A minibinder against a family 19 glycoside hydrolase

The surface covered by this binder was a largely helical face of a glycoside hydrolase family 19 protein from Pseudomonadaceae, where aromatic and aliphatic side chains lay among charged ones. The binder was an 89-residue protein with five helices. All structures and binding effects described here were computed, and experiments would be needed to confirm them.

Target sequence: MKSTFRYFRLNPEEASTYGYAGRGRFVSVENQMAIANRAYASRYDNGDIASGDGWRYRGRGLKHLTFKSNYSDFKNYHKSFWGEDVDFVQNPDLLHEDYKYVVRSGIYFWMSNSLFVEADKGSDGSVVDAITRIINEATDSYGKRRENFKRIFEVEEVFKDV

Starting binder sequence: MSRKERLIKFLRVFKEKPSVLKEAFKEVKKKNGMDDDDDDMSDDDVFKKFLSLLPPKLIKSAFSGSSMSSSDVDLLLSIIKSIIYLFVF

Modelled complex:
Amino acid sequence: MKSTFRYFRLNPEEASTYGYAGRGRFVSVENQMAIANRAYASRYDNGDIASGDGWRYRGRGLKHLTFKSNYSDFKNYHKSFWGEDVDFVQNPDLLHEDYKYVVRSGIYFWMSNSLFVEADKGSDGSVVDAITRIINEATDSYGKRRENFKRIFEVEEVFKDV
Amino acid sequence: MSRKERLIKFLRVFKEKPSVLKEAFKEVKKKNGMDDDDDDMSDDDVFKKFLSLLPPKLIKSAFSGSSMSSSDVDLLLSIIKSIIYLFVF
């Protein structure tokens, strides 16, 4: 997902109209829909602005699965991997309404980006930082992610001898 | 120790330390704006919830008396590691 939307660079007056400031927080749901439908139009199998696909296939799930083509790819992966034929293209809201599918979409992100290769190197803070760089190199949350790992995960042996 | 035995050891660690899973579930709910109720699930229910996130045919193979293929063991280990890191990231 881009942090800056090309549509609003090319149409700055509409950014003002819908309250787009690069954040999207504290914006009405109606304006959030308008922003998403413009920002994500006509990319990765999404239809045009009028289709509503930008909002329909907005970033949802544990790692913000975005775009119709990615919802379709997840549908196929999910059927193969979990043996459940769930149509996330027809039922995209499952990616935020159902905890099971929220997490499974994150597993899909992890596996499709081969992040387990880095994770297999160990369980220390340097491995956490390496994965964080792959996900979002410019993040200012490196310390928070290391702290979360330490707090949540007391069992060092889980990552030993893979 | 066989690769399947190492896999079973990993699964048992989570069964024996449900507080790790409970904390991870709270983080997922928090990140997704889901209801963050203090979960009163039993330790067995926490572990069952974790297993429900994994491919059921691989889980059945892991707890059977039969051997698993090397690729199936590697796949399930990768998924388990991915879940752990997803809760952190």
């Amino acid at each position: 997902m881009k942090s800056t939307f090309r549509y609003f660079r090319l149409n700055p007056e509409e950014a003002s109209t819908y309250g787009y400031a690069g954040r999207g927080r504290f914006v009405s749901v109606e304006n959030q829909m308008a922003i998403a439908n413009r920002a994500y139009a006509s990319r990765y199998d999404n239809g045009d602005i009028a289709s509503g696909d930008g909002w329909r296939y907005r970033g949802r799930g544990l790692k913000h699965l975005t775009f119709k083509s990615n919802y379709s790819d997840f549908k196929n992966y999910h059927k193969s991997f979990w043996g459940e034929d769930v149509d996330f293209v027809q039922n995209p809201d499952l990616l935020h309404e159902d905890y099971k599918y929220v997490v499974r979409s994150g597993i899909y992100f992890w596996m499709s980006n081969s992040l387990f290769v880095e994770a297999d190197k160990g369980s220390d803070g340097s491995v956490v930082d390496a994965i964080t760089r792959i996900i979002n190199e410019a993040t200012d949350s490196y310390g928070k992610r290391r702290e979360n790992f330490k707090r949540i995960f007391e069992v060092e042996e889980v990552f030993k001898d893979v | 120790m066989s690769r399947k035995e190492r896999l079973i050891k990993f699964l048992r660690v989570f069964k024996e330390k449900p507080s790790v899973l409970k904390e991870a579930f709270k983080e997922v709910k928090k990140k997704n704006g889901m209801d963050d109720d203090d979960d009163d699930m039993s330790d067995d229910d926490v572990f069952k919830k974790f297993l429900s996130l994994l491919p059921p045919k691989l889980i059945k193979s892991a707890f059977s008396g039969s051997s698993m293929s090397s690729s199936d063991v590697d796949l399930l280990l990768s998924i388990i590691k991915s879940i752990i890191y997803l809760f952190v990231f």

Each design was made by editing the parent, the best binder up to that point, and was compared with it.

The first design carried P55T, in the loop between binder helices 3 and 4, where the proline rested against target F81. Predicted affinity decreased sharply, and the edit was dropped. The binder could no longer be placed reliably on the target. Proline restricts the backbone, so its ring may have held the loop in a shape that suited the surface.

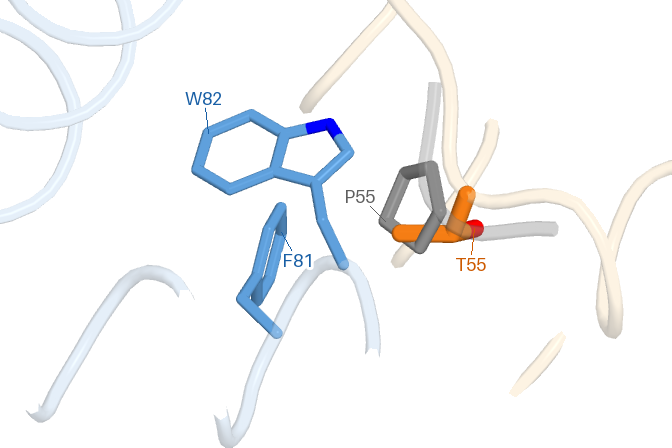
Binder edit P55T beside target F81 and W82, with the old side chain in gray, the new one in orange and target residues in blue. The close-ups each come from a single predicted structure, whose polar contacts are dashed; only those that persist from model to model count as bonds in the text.

The edit E23D shortened a helix 2 glutamate that formed a salt bridge with target R151 and touched target I152. Predicted affinity was essentially unchanged, so the parent stayed. The aspartate made no lasting contact with the target, which suggested that this salt bridge contributed little, as is common for ion pairs exposed to water.

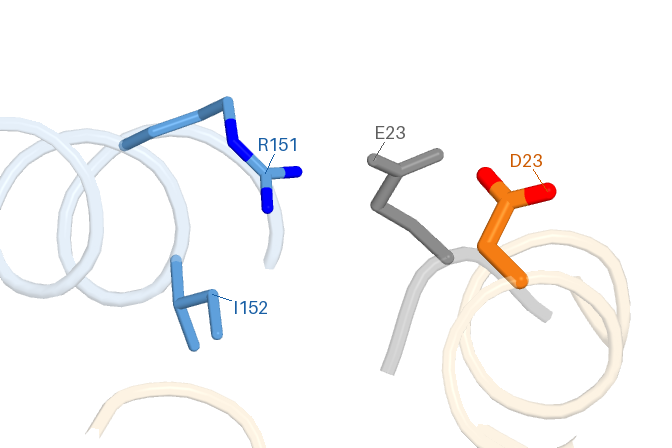
Binder edit E23D with target R151 and I152.

In the loop after helix 3, L54F replaced a leucine that only grazed target W82. The calculation favored this design, and it became the parent. The phenylalanine made only glancing contact with target W82 and R104, so the contacts did not explain the gain. The larger ring might have steadied the binder's own loop.

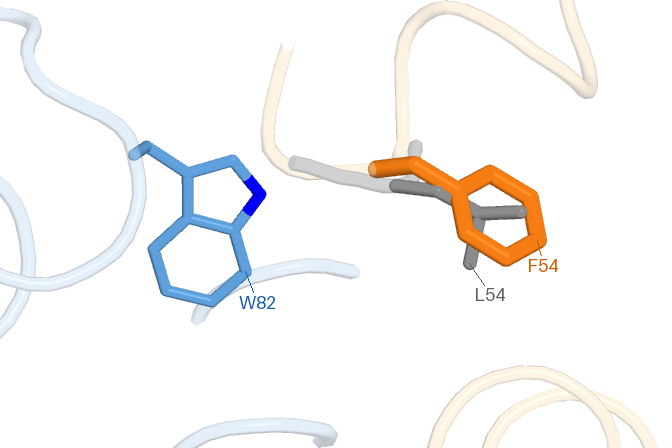
Binder edit L54F beside target W82.

The next design combined F10K, A24K and K49F. In helix 1, F10 had packed against target V158, F159 and V162; A24 in helix 2 had no stable contact; and K49 in helix 3 lay against target Y99. Predicted affinity increased, and all three edits joined L54F in the parent. Binder K10 hydrogen-bonded to the backbone of target V158 and K160 while still touching V162. Binder K24 reached target F159, though it also came near the like charge of target R151, and binder F49 covered target Y99, K100 and V103. Both the hydrogen bonds and the wider nonpolar packing could have helped, but no edit could be credited alone.

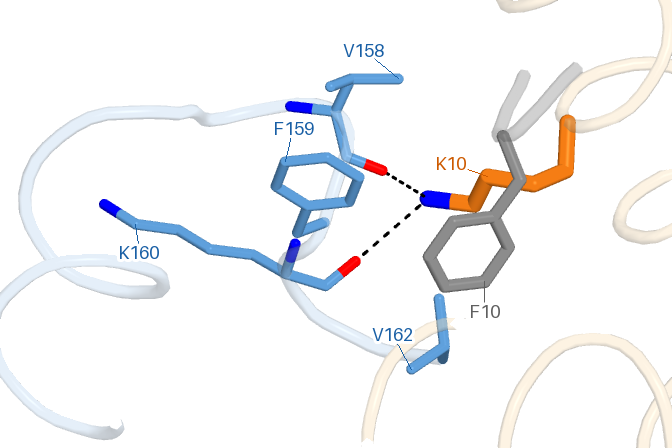
Binder edit F10K with target V158, F159, K160 and V162.

With P55I, a branched hydrocarbon side chain replaced the loop proline that touched target F81. The design was strongly disfavored by the calculation and was set aside. No dependable bound arrangement emerged. Since polar threonine and nonpolar isoleucine had fared alike, the likely cause was the loss of proline's geometry, or the branching close to the backbone that both replacements share.

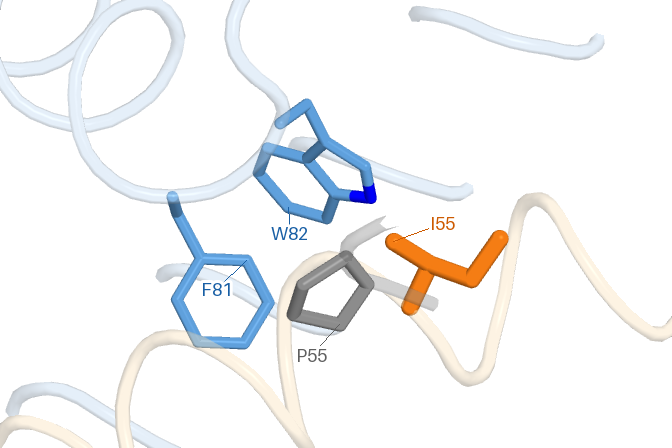
Binder edit P55I, laid onto the parent's pose, with target F81 and W82.

Another loop edit, M34Y, changed a methionine that contacted target Y99 and V102. The calculation showed no clear preference, and the parent was retained. The tyrosine touched target H96 and Y99 but not V102, while binder V28 lost its contact with target Y99. One set of contacts had apparently been traded for another of similar worth.

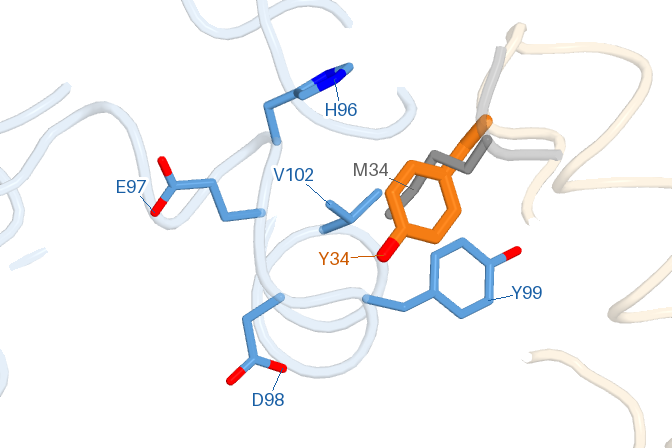
Binder edit M34Y with target H96, E97, D98, Y99 and V102.

In helix 5, L75D put a negative charge in place of a leucine that just brushed target M111. Predicted affinity decreased, and leucine was kept. The aspartate scarcely reached target F81, and although some contacts formed elsewhere, binder L53, S78 and I79 lost theirs with target I107, F116 and M111, respectively. A carboxylate is costly to shield from water and may have unsettled the nonpolar packing nearby.

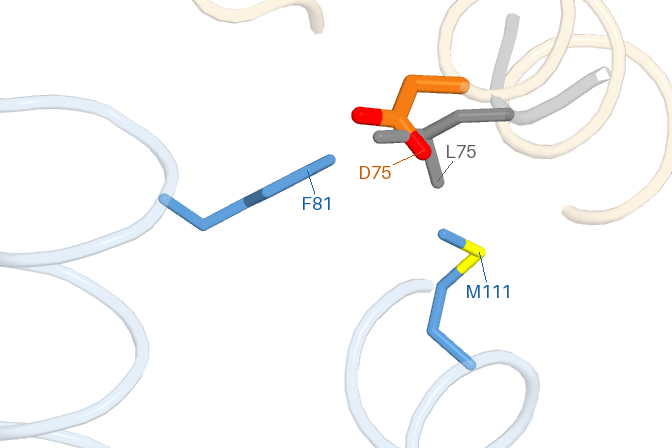
Binder edit L75D near target F81 and M111.

F25E, L53W and F89Y were made together. Binder F25 had packed on target Y99 and formed a backbone hydrogen bond to it. Binder L53 had a backbone hydrogen bond to target W82 and touched target V103 and I107. The terminal F89 sat among target W110, V128, I131, T132, I135 and R145, with a backbone hydrogen bond to target K63. A large decrease in predicted affinity followed, leaving the parent in place. The complex was too uncertain for contacts to be read. Either the new charge or crowding by the larger side chains could have been responsible.

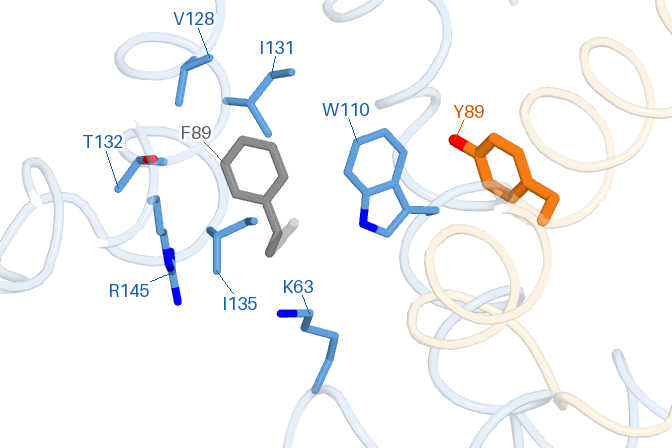
Binder edit F89Y, laid onto the parent's pose, with target K63, W110, V128, I131, T132, I135 and R145.

The single edit F25W enlarged the helix 2 ring that lay against target Y99. Predicted affinity held about level, and the edit was not adopted. Tryptophan preserved both the packing and the backbone hydrogen bond and also reached target V103, but binder V28, K29 and N32 gave up interactions with target Y99 or L62. The extra reach seemed to come at its neighbors' expense.

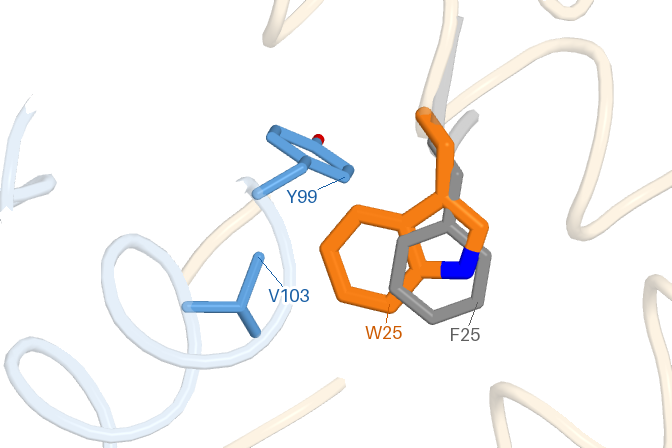
Binder edit F25W with target Y99 and V103.

S78I changed a helix 5 serine that rested on target F116. This design was neither favored nor disfavored by the calculation, so serine remained. Isoleucine touched both target M111 and F116, while binder I79 lost contact with M111. The added bulk probably redistributed the packing without improving it.

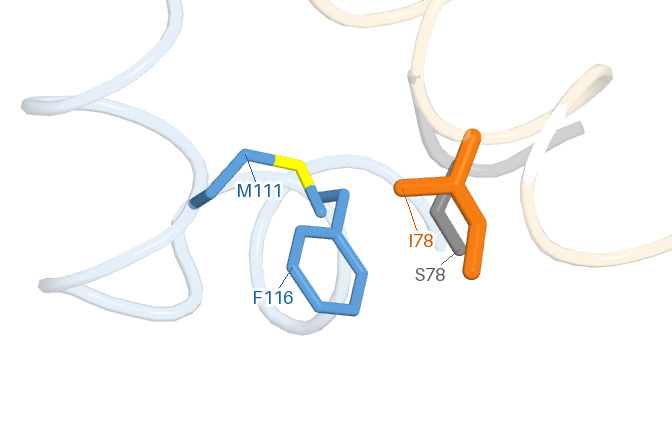
Binder edit S78I with target M111 and F116.

Another design joined L21Q in helix 2 with S82L and I84W in helix 5. Binder L21 had skimmed target F159, binder S82 had lain against target W110, and binder I84 had contacted target F153, F159 and V162. Predicted affinity decreased steeply, and none of the edits was kept. The glutamine had no steady partner, the leucine touched target I107 and W110, and the tryptophan retained only target F159. Larger side chains may have fitted poorly along this face of helix 5, although the three effects could not be separated.

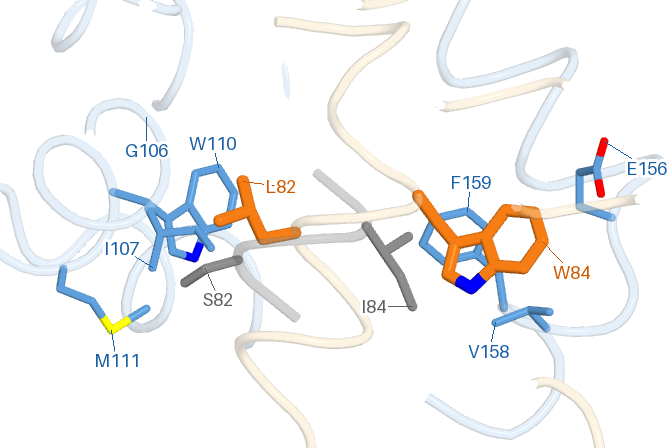
Binder edits I84W and S82L with target residues including I107, W110 and F159.

F89W enlarged the terminal ring in the pocket formed by target W110, V128, I131, T132, I135 and R145. There was little change in predicted affinity, and the parent stood. Tryptophan kept the pocket contacts and the backbone bond to target K63, and added a hydrogen bond to target T132. The pocket appeared to accept a bigger ring, with the new bond perhaps only repaying the cost of taking polar groups out of water.

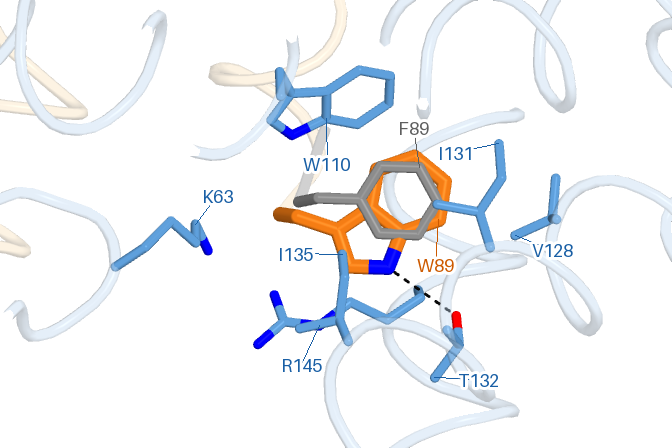
Binder edit F89W with target K63, W110, V128, I131, T132, I135 and R145.

The edits F14L, E27D and L75W spanned three helices. Binder F14 had packed on target V158 and F159, binder E27 had formed a salt bridge with target R151, and binder L75 had lightly touched target M111. The calculation strongly disfavored the combination, and it was discarded. The tryptophan packed on target M111, but the new leucine held only target V158 and the aspartate lost the salt bridge. The two shortened side chains plausibly cost more than the tryptophan supplied, though its bulk could also have done harm.

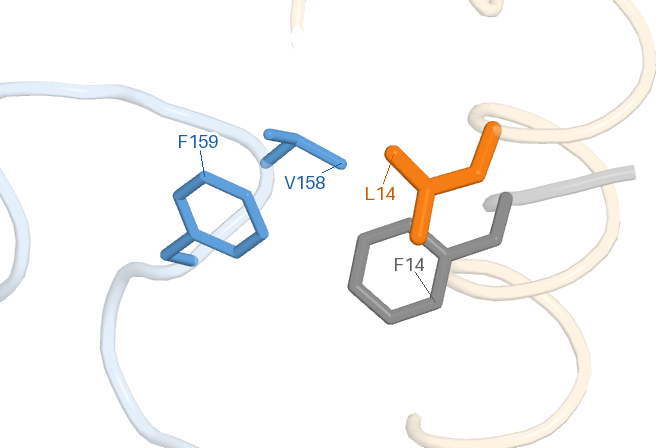
Binder edit F14L with target V158 and F159.

N32R, L53I and S78G came next. In the parent, N32 touched target L62, L53 packed on target V103 and I107, and S78 met target F116. Predicted affinity decreased, so the parent was unchanged. Arginine still touched target L62. Isoleucine kept the backbone bond to target W82 and the contact with V103 but lost I107, and glycine hardly reached target F116. Thinner packing and glycine's tendency to destabilize helices were both possible causes.

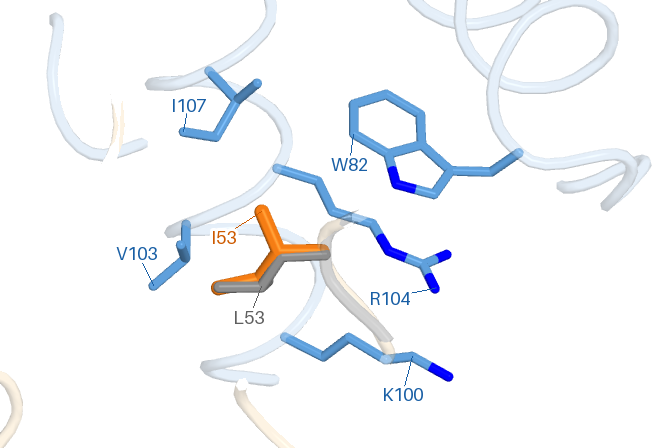
Binder edit L53I with target W82, K100, V103, R104 and I107.

In a design carrying V20D, K29I and F89Y, the old valine had touched target V158 and F159, the lysine had packing and a backbone hydrogen bond with target Y99, and the phenylalanine had filled the pocket beside target W110. The set was disfavored by the calculation and was not carried forward. Aspartate now lay against the same nonpolar pair, and isoleucine kept the packing without the hydrogen bond. Tyrosine gained a backbone bond to target R145 but lost packing on it and on target T132. Binder F25 and V28 also came away from target Y99. A misplaced charge, a looser helix 2 or the altered pocket fit might each have contributed.

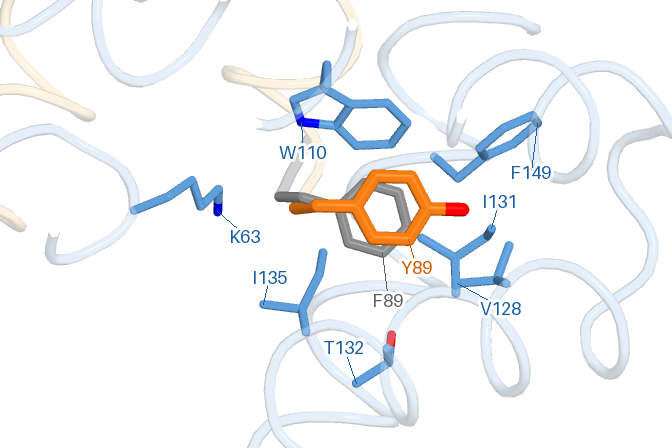
Binder edit F89Y with target K63, W110, V128, I131, T132, I135 and F149.

F25E was also combined with L53F and Y85E. Binder F25 had contacted target Y99, binder L53 had engaged target W82, V103 and I107, and binder Y85 in helix 5 had nestled among target W110, A119, F149 and F153. Predicted affinity decreased greatly, and the edits were rejected. No trustworthy placement of the binder was found. Exchanging two aromatic rings for charges on a nonpolar surface was a likely cause, but none of these edits was tested alone.

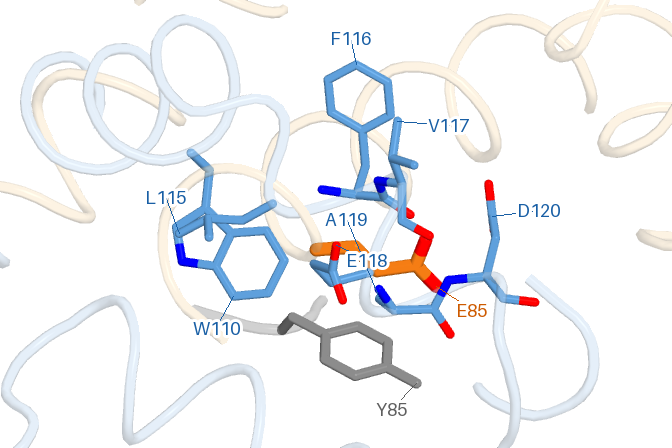
Binder edit Y85E, laid onto the parent's pose, with target residues including W110, F116, A119 and D120.

The best design overall carried F10K, A24K, K49F and L54F. Its predicted affinity was far higher than that of the starting binder, and its interface was modelled with confidence.

Final binder sequence: MSRKERLIKKLRVFKEKPSVLKEKFKEVKKKNGMDDDDDDMSDDDVFKFFLSLFPPKLIKSAFSGSSMSSSDVDLLLSIIKSIIYLFVF

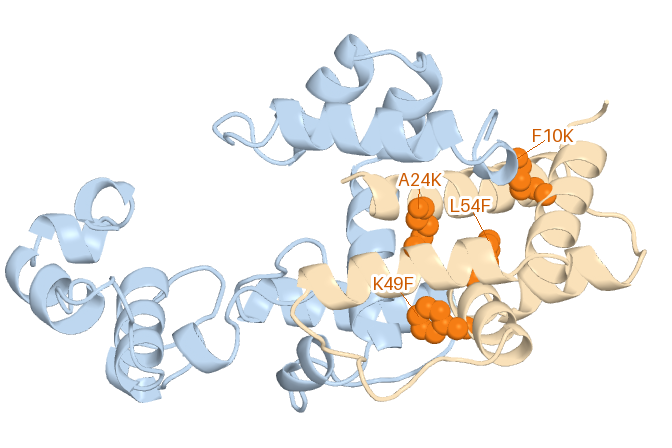
The final complex, with the target in pale blue, the binder in pale orange and side chains that differ from the start as orange spheres.

The predictions favored a broad nonpolar interface built around binder helix 5. There, I79, I83, I84, Y85, L86 and V88 supplied aliphatic and aromatic side chains to a target surface that included I107, W110, M111, F149, F153 and F159, while binder K81 paired with target D120. Binder position 89 filled its pocket about equally well with phenylalanine or tryptophan. Around target Y99 and V103, the preferred binder had aromatic rings at 25 and 49 and leucine at 53. The clearest single-position preferences were for phenylalanine over leucine at 54, proline at 55, and leucine over aspartate at 75. Lysines at 10 and 24 and phenylalanine at 49 were supported only as a group.

The calculations argued against replacing binder P55 and against placing acidic side chains beside the target's nonpolar patches. Less certainly, because the edits came in groups, they also argued against enlarging binder positions 82 and 84 or shortening 14 and 27. An extra contact at binder position 25, 78 or 89 did not by itself bring a predicted gain.